# Mutations in a minibinder against tick gamma-glutamylcyclotransferase

The target is gamma-glutamylcyclotransferase from the tick Rhipicephalus.

Target sequence: MATSSSAGKGHSPDDVLYFAYGSNMWSHRVRIRNPTAKFFDIAELEGYYVDFVDDFKSWQGAAAILKKSTERTTHGVVWTIPKRDIHNLDRQEKEYEAANVTVKLPSGDKVDCRTYFYLTSRPGKENMPSLLYKAVIVAGAIEHKLPNSYIQELMKIPDNGKTQDSNIGVDIDKLRSYVNGYLSL

The site spans strands and neighboring loops. The target offers exposed backbone from K94 to N100, the acidic side chains of D90 and E97, a nonpolar patch formed by Y48, F117 and L119, and a loop continuing from T120 to P123. A 71-residue minibinder meets this surface with its strands, a helix and the loop after that helix.

Starting binder sequence: MSRKGRIRRYEITFEAVRGDERNPRVKIIDSTESPEEVAEKFTRELKEKMKEENIFSKLEYKGAREIPRED

Here is the predicted structure of the unmutated complex.
């Protein structure tokens, strides 16, 4: 830690705050690789929106990225993860670059969080997430009660219809129960 | 479009360094510019993006090479 201050409101100095905007918003996904993740709050990251790029074999479709746009806001979930365990998150996100961002909580408070940006790209791909991947993102949004207008935006994202899980370990029955009435798997 | 040089496909390689780990990264760029021009522009834009996004991973440029285009 570069400052003399102790950790901010609501978490231990031995924890890292992590802002998730994709599949890690869903507790049953994030805890597959990060079992010590604990819910902290929902949050907004101003100046970004979630877009989809490339083709990941594990999800059989494009993966979520943050794309800069001054008029847009990304909603997400903030987790605490013990510092000793952050390497698990970095390993899960090995294709992304770690960064620090400032997010706004519903209280109006601002907190600094670790998050992940994607700098790799390949031109000419369709850039559609799989239906499975989109469903996991939507499940996380529903689980944590992100604004309904944002959930509707997520549901409108085009997808490629694929539902196969290539060794990630998604509990498909649990996922269906979360997205019942929103998406059909 | 005017009669410019042909569009070439470049594979730009760089590495993300975290502690002991070096993880390769690739960016594919189509451009009419030379490999040297593409590499210089990519390196400048990468540094700018890292600063703007407060990225704290260490990224090291490794090379640029022309590759066949897939159509």
């Amino acid at each position: 830690m570069a400052t003399s201050s102790s950790a901010g409101k609501g978490h231990s100095p031995d924890d890292v705050l992590y802002f998730a905007y994709g599949s890690n918003m869903w507790s049953h996904r994030v805890r597959i690789r990060n079992p010590t993740a604990k819910f902290f709050d929902i949050a907004e990251l101003e100046g970004y929106y979630v877009d989809f790029v490339d083709d990941f074999k594990s999800w059989q479709g494009a993966a979520a990225i943050l794309k800069k746009s001054t008029e847009r806001t990304t909603h997400g979930v903030v987790w605490t993860i013990p510092k000793r365990d952050i390497h698990n998150l970095d390993r899960q996100e090995k294709e992304y670059e770690a960064a620090n961002v400032t997010v706004k909580l519903p209280s109006g408070d601002k907190v600094d969080c670790r998050t992940y940006f994607y700098l790799t790209s390949r031109p000419g791909k369709e850039n559609m997430p799989s239906l499975l991947y989109k469903a996991v993102i939507v499940a996380g949004a529903i689980e944590h009660k992100l604004p309904n207008s944002y959930i509707q935006e997520l549901m409108k994202i085009p997808d490629n219809g694929k539902t196969q899980d290539s060794n990630i370990g998604v509990d498909i029955d649990k996922l269906r129960s979360y997205v019942n009435g929103y998406l059909s798997l | 479009m005017s009669r410019k040089g042909r569009i070439r496909r470049y594979e730009i390689t760089f590495e993300a360094v975290r502690g002991d780990e070096r993880n390769p990264r690739v960016k594919i760029i189509d451009s009419t510019e030379s490999p040297e021009e593409v590499a210089e522009k990519f390196t400048r834009e990468l540094k700018e993006k890292m600063k703007e996004e407060n990225i704290f991973s260490k990224l090291e440029y490794k090379g640029a090479r022309e590759i066949p285009r897939e159509d």

All structures here are computer models, and every effect on binding is predicted from them, not measured. Each mutant is made from and compared with the reference, the best design so far, initially the starting binder. Mutations are always in the binder.

## V26->L, K27->L and F56->S

This mutant is expected to be a weaker binder, so the reference stands. Binder F56 rests against target A98, A99, N100 and R114. Serine keeps the backbone pairing with target A98 but gives up that packing, and binder N54 loses its backbone pairing with target N100. L27 gains contact with target T120, while L26 makes no lasting contact. The missing ring is a plausible cause, although it is not tested alone.

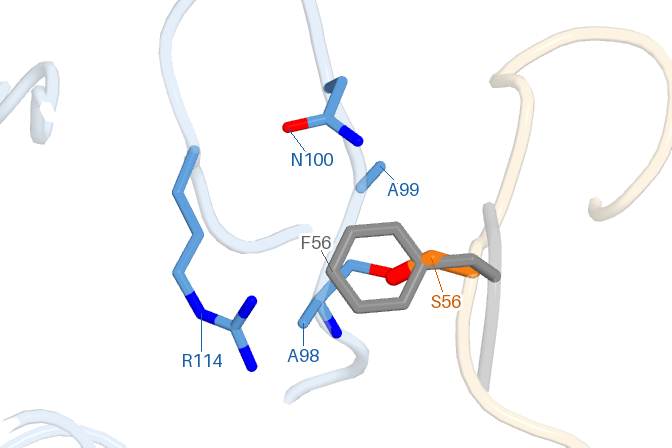
F56->S beside target A98, A99, N100 and R114, with the old side chain gray, the new one orange and target residues blue. Each close-up shows one of several predicted models, with close polar atoms joined by dashes; the discussion ignores those that don't recur across predictions.

## R25->E

By the model, this mutant is far less likely to bind. Binder R25 donates hydrogen bonds to the backbone of target K94 and Y96, lies against E95 and forms a salt bridge with E97. Glutamate cannot donate those bonds and would bring negative charge to an acidic surface, which may explain why no reliable binding arrangement emerges.

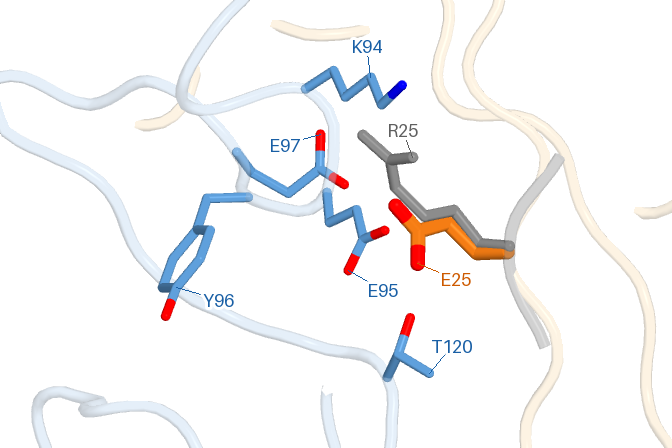
R25->E, overlaid on the reference pose, near target K94, E95, Y96 and E97.

## D30->N, E53->P and L59->M

A much weaker binder is expected, and its placement on the target is uncertain. In the reference, binder E53 hydrogen-bonds to target Y48 and lies against Y48 and F117, whereas binder D30 and L59 only graze the target. Proline would remove the hydrogen bond and could distort the helix, making it the likeliest culprit of the three.

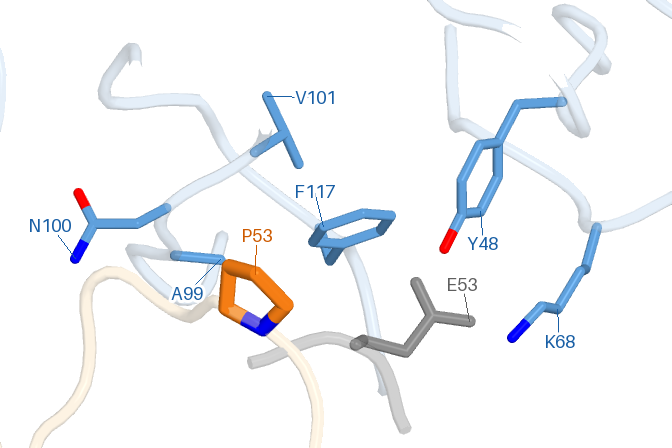
E53->P, overlaid on the reference pose, with target Y48, K68 and F117 among the surrounding residues.

## R18->Q, R25->S and E52->W

The model rates this mutant less likely to bind. It also docks differently. Binder R18 hydrogen-bonds to the backbone of target D90, but Q18 sits at target A99 and N100. S25 makes a hydrogen bond to target E97 in place of the arginine's network, and position 52 moves from the fringe of target K68 to target S121. The new contacts apparently do not repay the loss of the old ones.

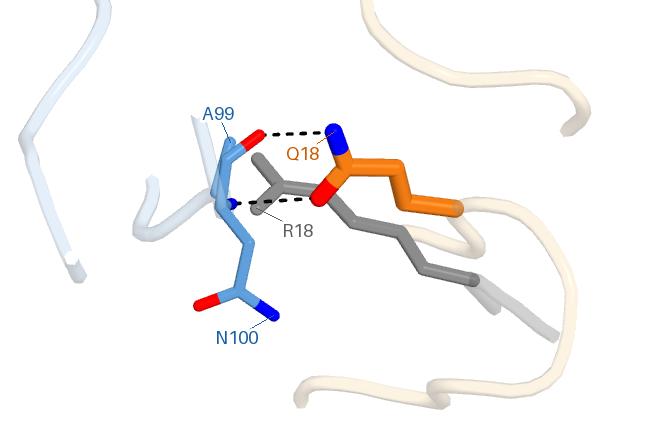
R18->Q near target A99 and N100, with the old binder overlaid on the new pose.

## D30->L, E53->Y and F56->L

These mutations are expected to give a far weaker binder, with no dependable pose. Tyrosine puts a bulky ring where binder E53 meets target Y48 and F117, and leucine replaces the flat ring lying over target A98 to N100. Either could spoil the fit, and a contribution from the peripheral D30->L cannot be excluded.

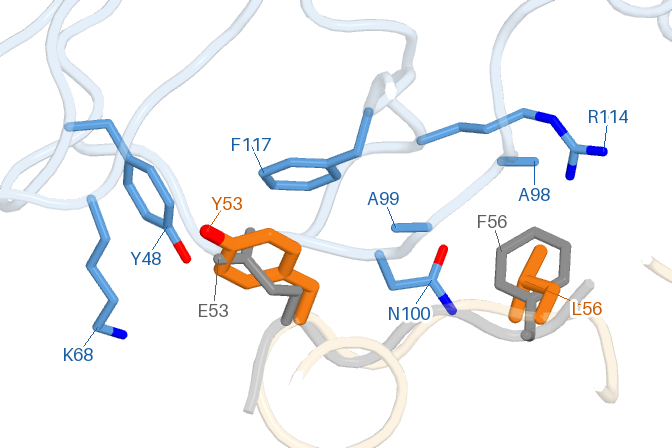
E53->Y and F56->L with target Y48, F117 and A98 to N100.

## K49->F, F56->M and S57->W

By the model, this mutant is about as likely to bind as the reference, which is kept. F49 extends the lysine's contact with target L119 to Y48 and F117. M56 retains the backbone pairing with target A98 and most of the packing. W57 lies against target E97 but lacks the serine's hydrogen bonds, while binder N23 gains one to that glutamate. Added nonpolar contact may roughly offset what is lost.

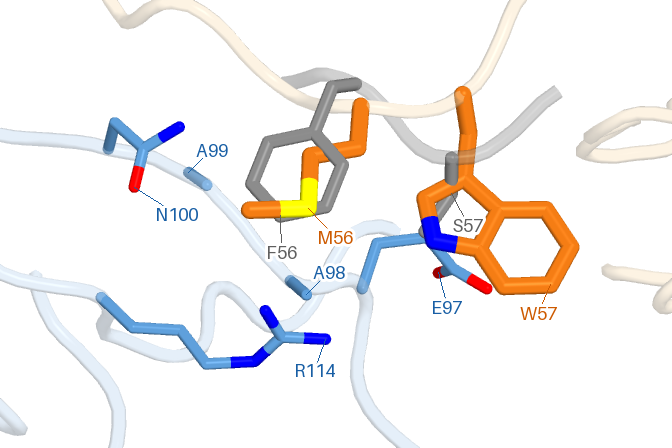
F56->M and S57->W with target E97 to N100 and R114.

## K4->R, A16->L and R18->L

The prediction is for a much weaker binder that cannot be placed with confidence. Leucine cannot reproduce the hydrogen bond from binder R18 to the backbone of target D90, and L16 may crowd target E97, which the alanine just reaches. Binder K4 has no stable contact, so the leucines are the more probable causes.

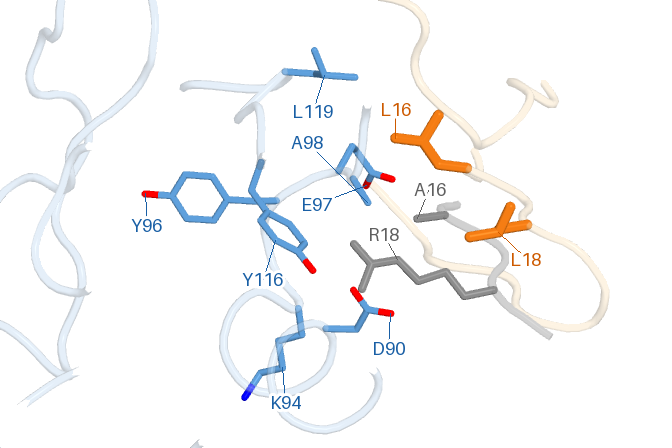
R18->L and A16->L near target D90, K94, Y96 and E97.

## R18->N, R25->V and I28->D

Binding is far less likely by the model, which settles on no convincing complex. Both arginines that reach the target backbone give way to short side chains. Aspartate also puts a charge where binder I28 lies against target R122 and P123. The effects of these losses cannot be separated.

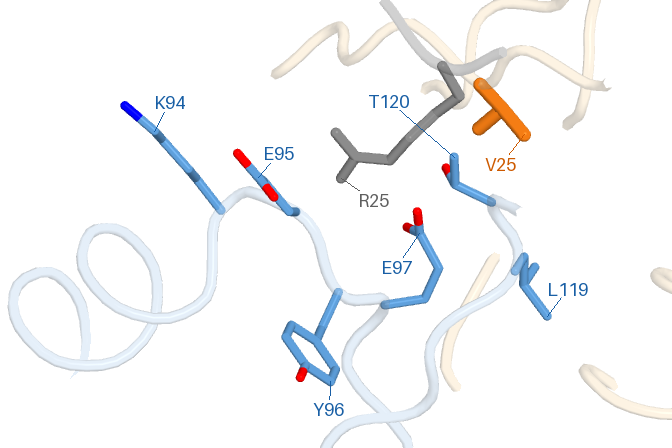
R25->V, overlaid on the reference pose, near target K94 to E97, L119 and T120.

## R25->A

This single mutation is expected to make a far weaker binder, again without a reliable pose. Alanine removes the bonds to target K94, Y96 and E97 without adding negative charge. Repulsion is therefore not needed to explain the result for R25->E: the arginine's own interactions appear to anchor the complex.

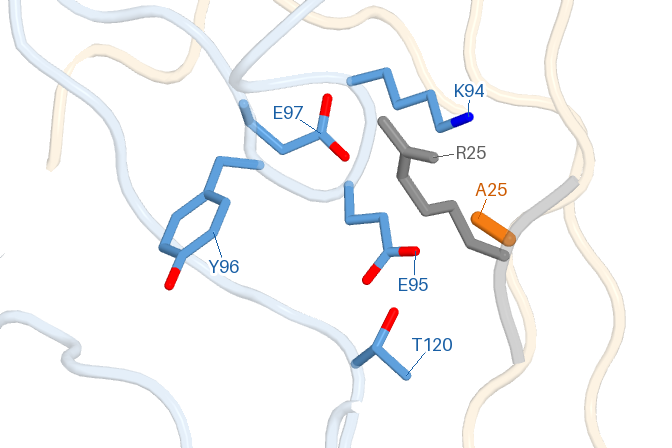
R25->A, overlaid on the reference pose, near target K94 to E97 and T120.

## K27->Q, K49->E and L59->P

This mutant is expected to be a much stronger binder and becomes the reference, carrying all three mutations forward. Binder K27 only brushes the target loop, whereas Q27 lies against target T120 and hydrogen-bonds to both the backbone and side chain of S121. An amide can donate and accept hydrogen bonds, which suits such a partner.

E49 draws back from target L119, P59 has no lasting contact, and binder N54 loses a hydrogen bond to target N100. However, binder F14, D30 and M50 gain packing against target T120, P123 and L119, respectively. A closer fit along this loop probably explains the gain, though no mutation can be credited alone.

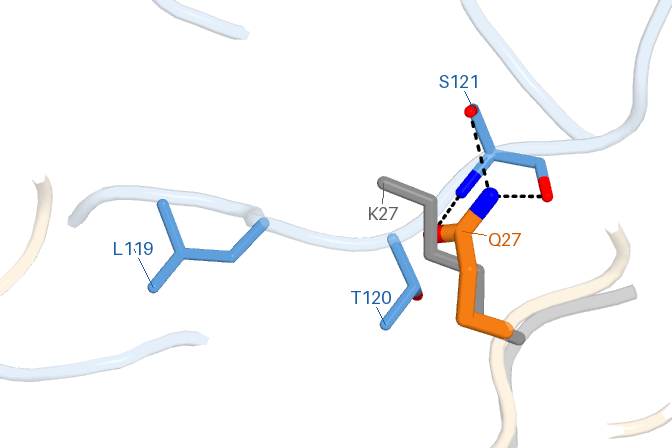
K27->Q with target L119, T120 and S121.

## R9->K, F14->L and I29->W

Against the new reference, the model finds this mutant far less likely to bind. K9 eases a like-charge approach to target R122, and W29 gains contacts with target T120 and R122. But L14 loses the phenylalanine's packing against target T120, and binder R25 loses its bond to the backbone of target Y96. These losses may outweigh the additions.

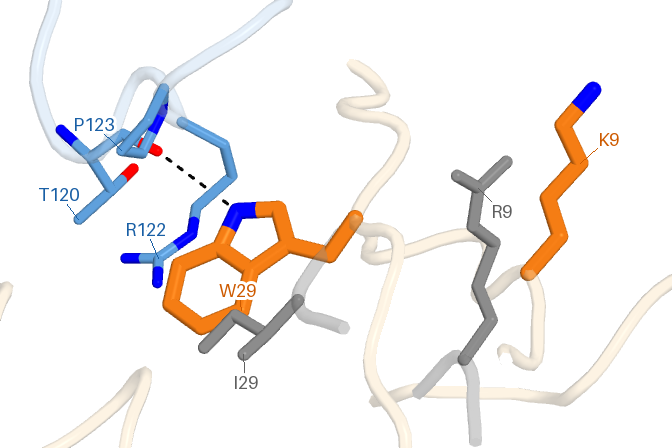
I29->W and R9->K with target T120, R122 and P123.

## I28->V, L46->Y and E52->P

A far weaker binder is predicted. P52 removes the salt bridge that binder E52 now makes with target K68 and may disturb the helix. V28 loses close packing against target R122 and P123, while Y46 still meets target L119. Binder Q27 trades its bonds to target S121 for one to the L119 backbone, and binder F14 leaves target T120, suggesting a looser hold on the whole loop.

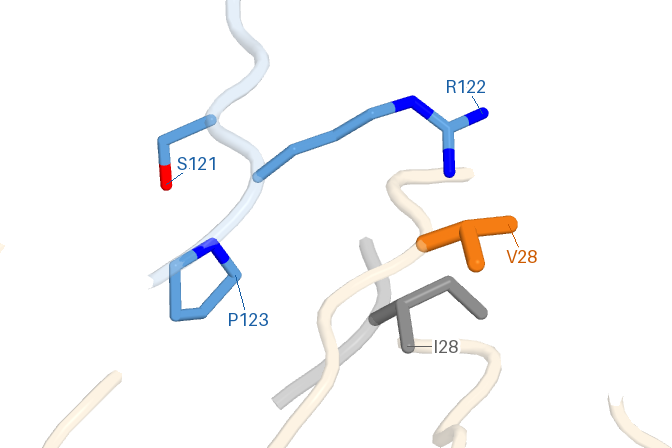
I28->V with target S121, R122 and P123.

## A16->T

By the model, this mutant is more likely to bind, and it becomes the reference. Alanine scarcely reaches target E97, but threonine both rests against it and hydrogen-bonds to it. Although binder I55 loses contact with target L119, the net gain belongs to this lone mutation, probably because a small hydroxyl side chain suits the carboxylate.

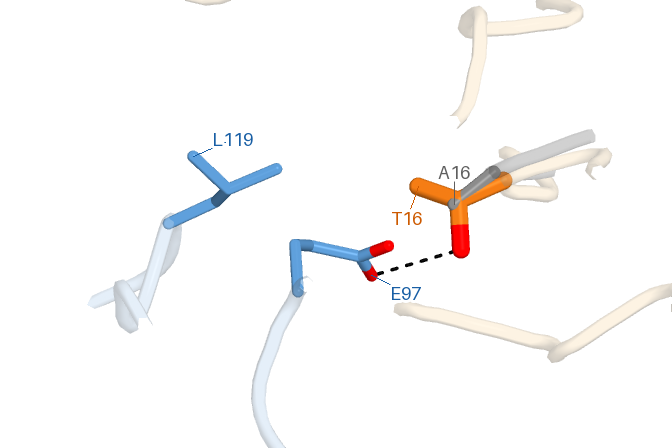
A16->T with target E97 and L119.

## T16->I, Q27->K and F56->L

This combination is expected to be a much weaker binder. I16 keeps the packing against target E97 but not the hydrogen bond, and binder S57 loses its bond there too. K27 holds the backbone of target S121 but not its side chain. L56 stays paired with target A98, exchanging contact with A99 and N100 for R114. Lost polar bonds and the missing ring may both contribute.

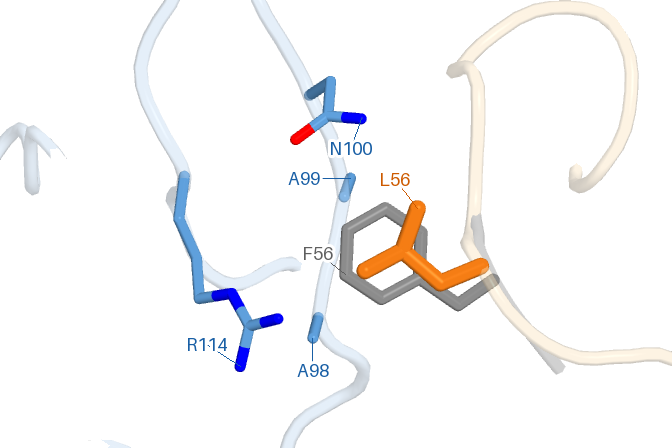
F56->L with target A98, A99, N100 and R114.

## I28->V, E52->K and N54->G

Predicted binding is essentially unchanged, and the reference stays. G54 preserves the backbone pairing with target N100, which needs no side chain. K52 turns the salt bridge with target K68 into a like-charge encounter. V28 keeps the packing against target R122 and P123 and adds hydrogen bonds from its backbone to target S121, perhaps in compensation. Valine and the loss of this salt bridge are thus tolerable here, which points toward proline or tyrosine as the problem in the earlier I28->V mutant.

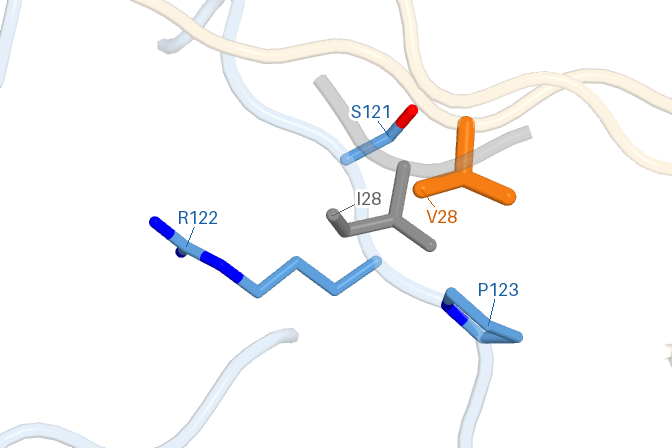
I28->V beside target S121, R122 and P123.

## What the target wants from a binder

The best design carries A16->T, K27->Q, K49->E and L59->P. It has a confidently modelled interface and is expected to be a much stronger binder than the starting design.

Final binder sequence: MSRKGRIRRYEITFETVRGDERNPRVQIIDSTESPEEVAEKFTRELKEEMKEENIFSKPEYKGAREIPRED

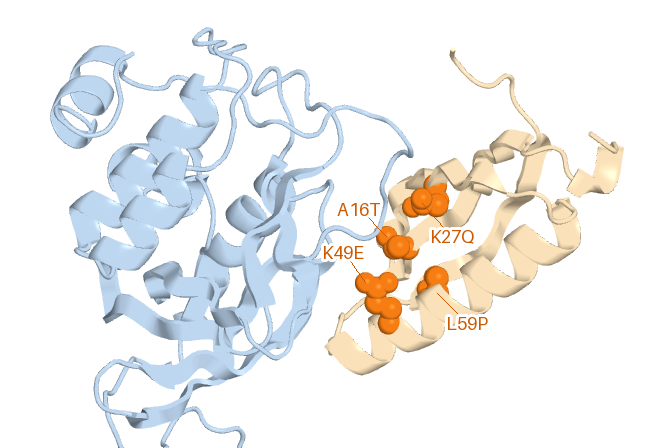
The final complex, with the target pale blue, the binder pale orange and side chains that differ from the start as orange spheres.

The predictions favor hydrogen-bond donors facing the target's acidic region. The clearest requirement is arginine at binder position 25, which engages target E97 and the nearby backbone. Small hydroxyl side chains at binder positions 16 and 57 address the same glutamate, and binder R18 pairs with target D90.

Along the target loop from L119 to P123, the favored binder has glutamine at 27, supported by nonpolar F14, I28, L46 and M50. Binder positions 54 and 56 pair with the target backbone at N100 and A98, with phenylalanine at 56 or, in one combination, methionine. Binder E53 meets target Y48, F117 and K68. These preferences are less certain because they rest on modelled contacts and combined mutations.

The predictions argue most directly against replacing binder R25. They also counsel against proline at helix positions 52 and 53, serine or leucine at 56, and purely nonpolar replacements for the donors at 16 and 18. Adding large aromatic side chains brings no predicted gain in any combination tried, even where it creates new contacts.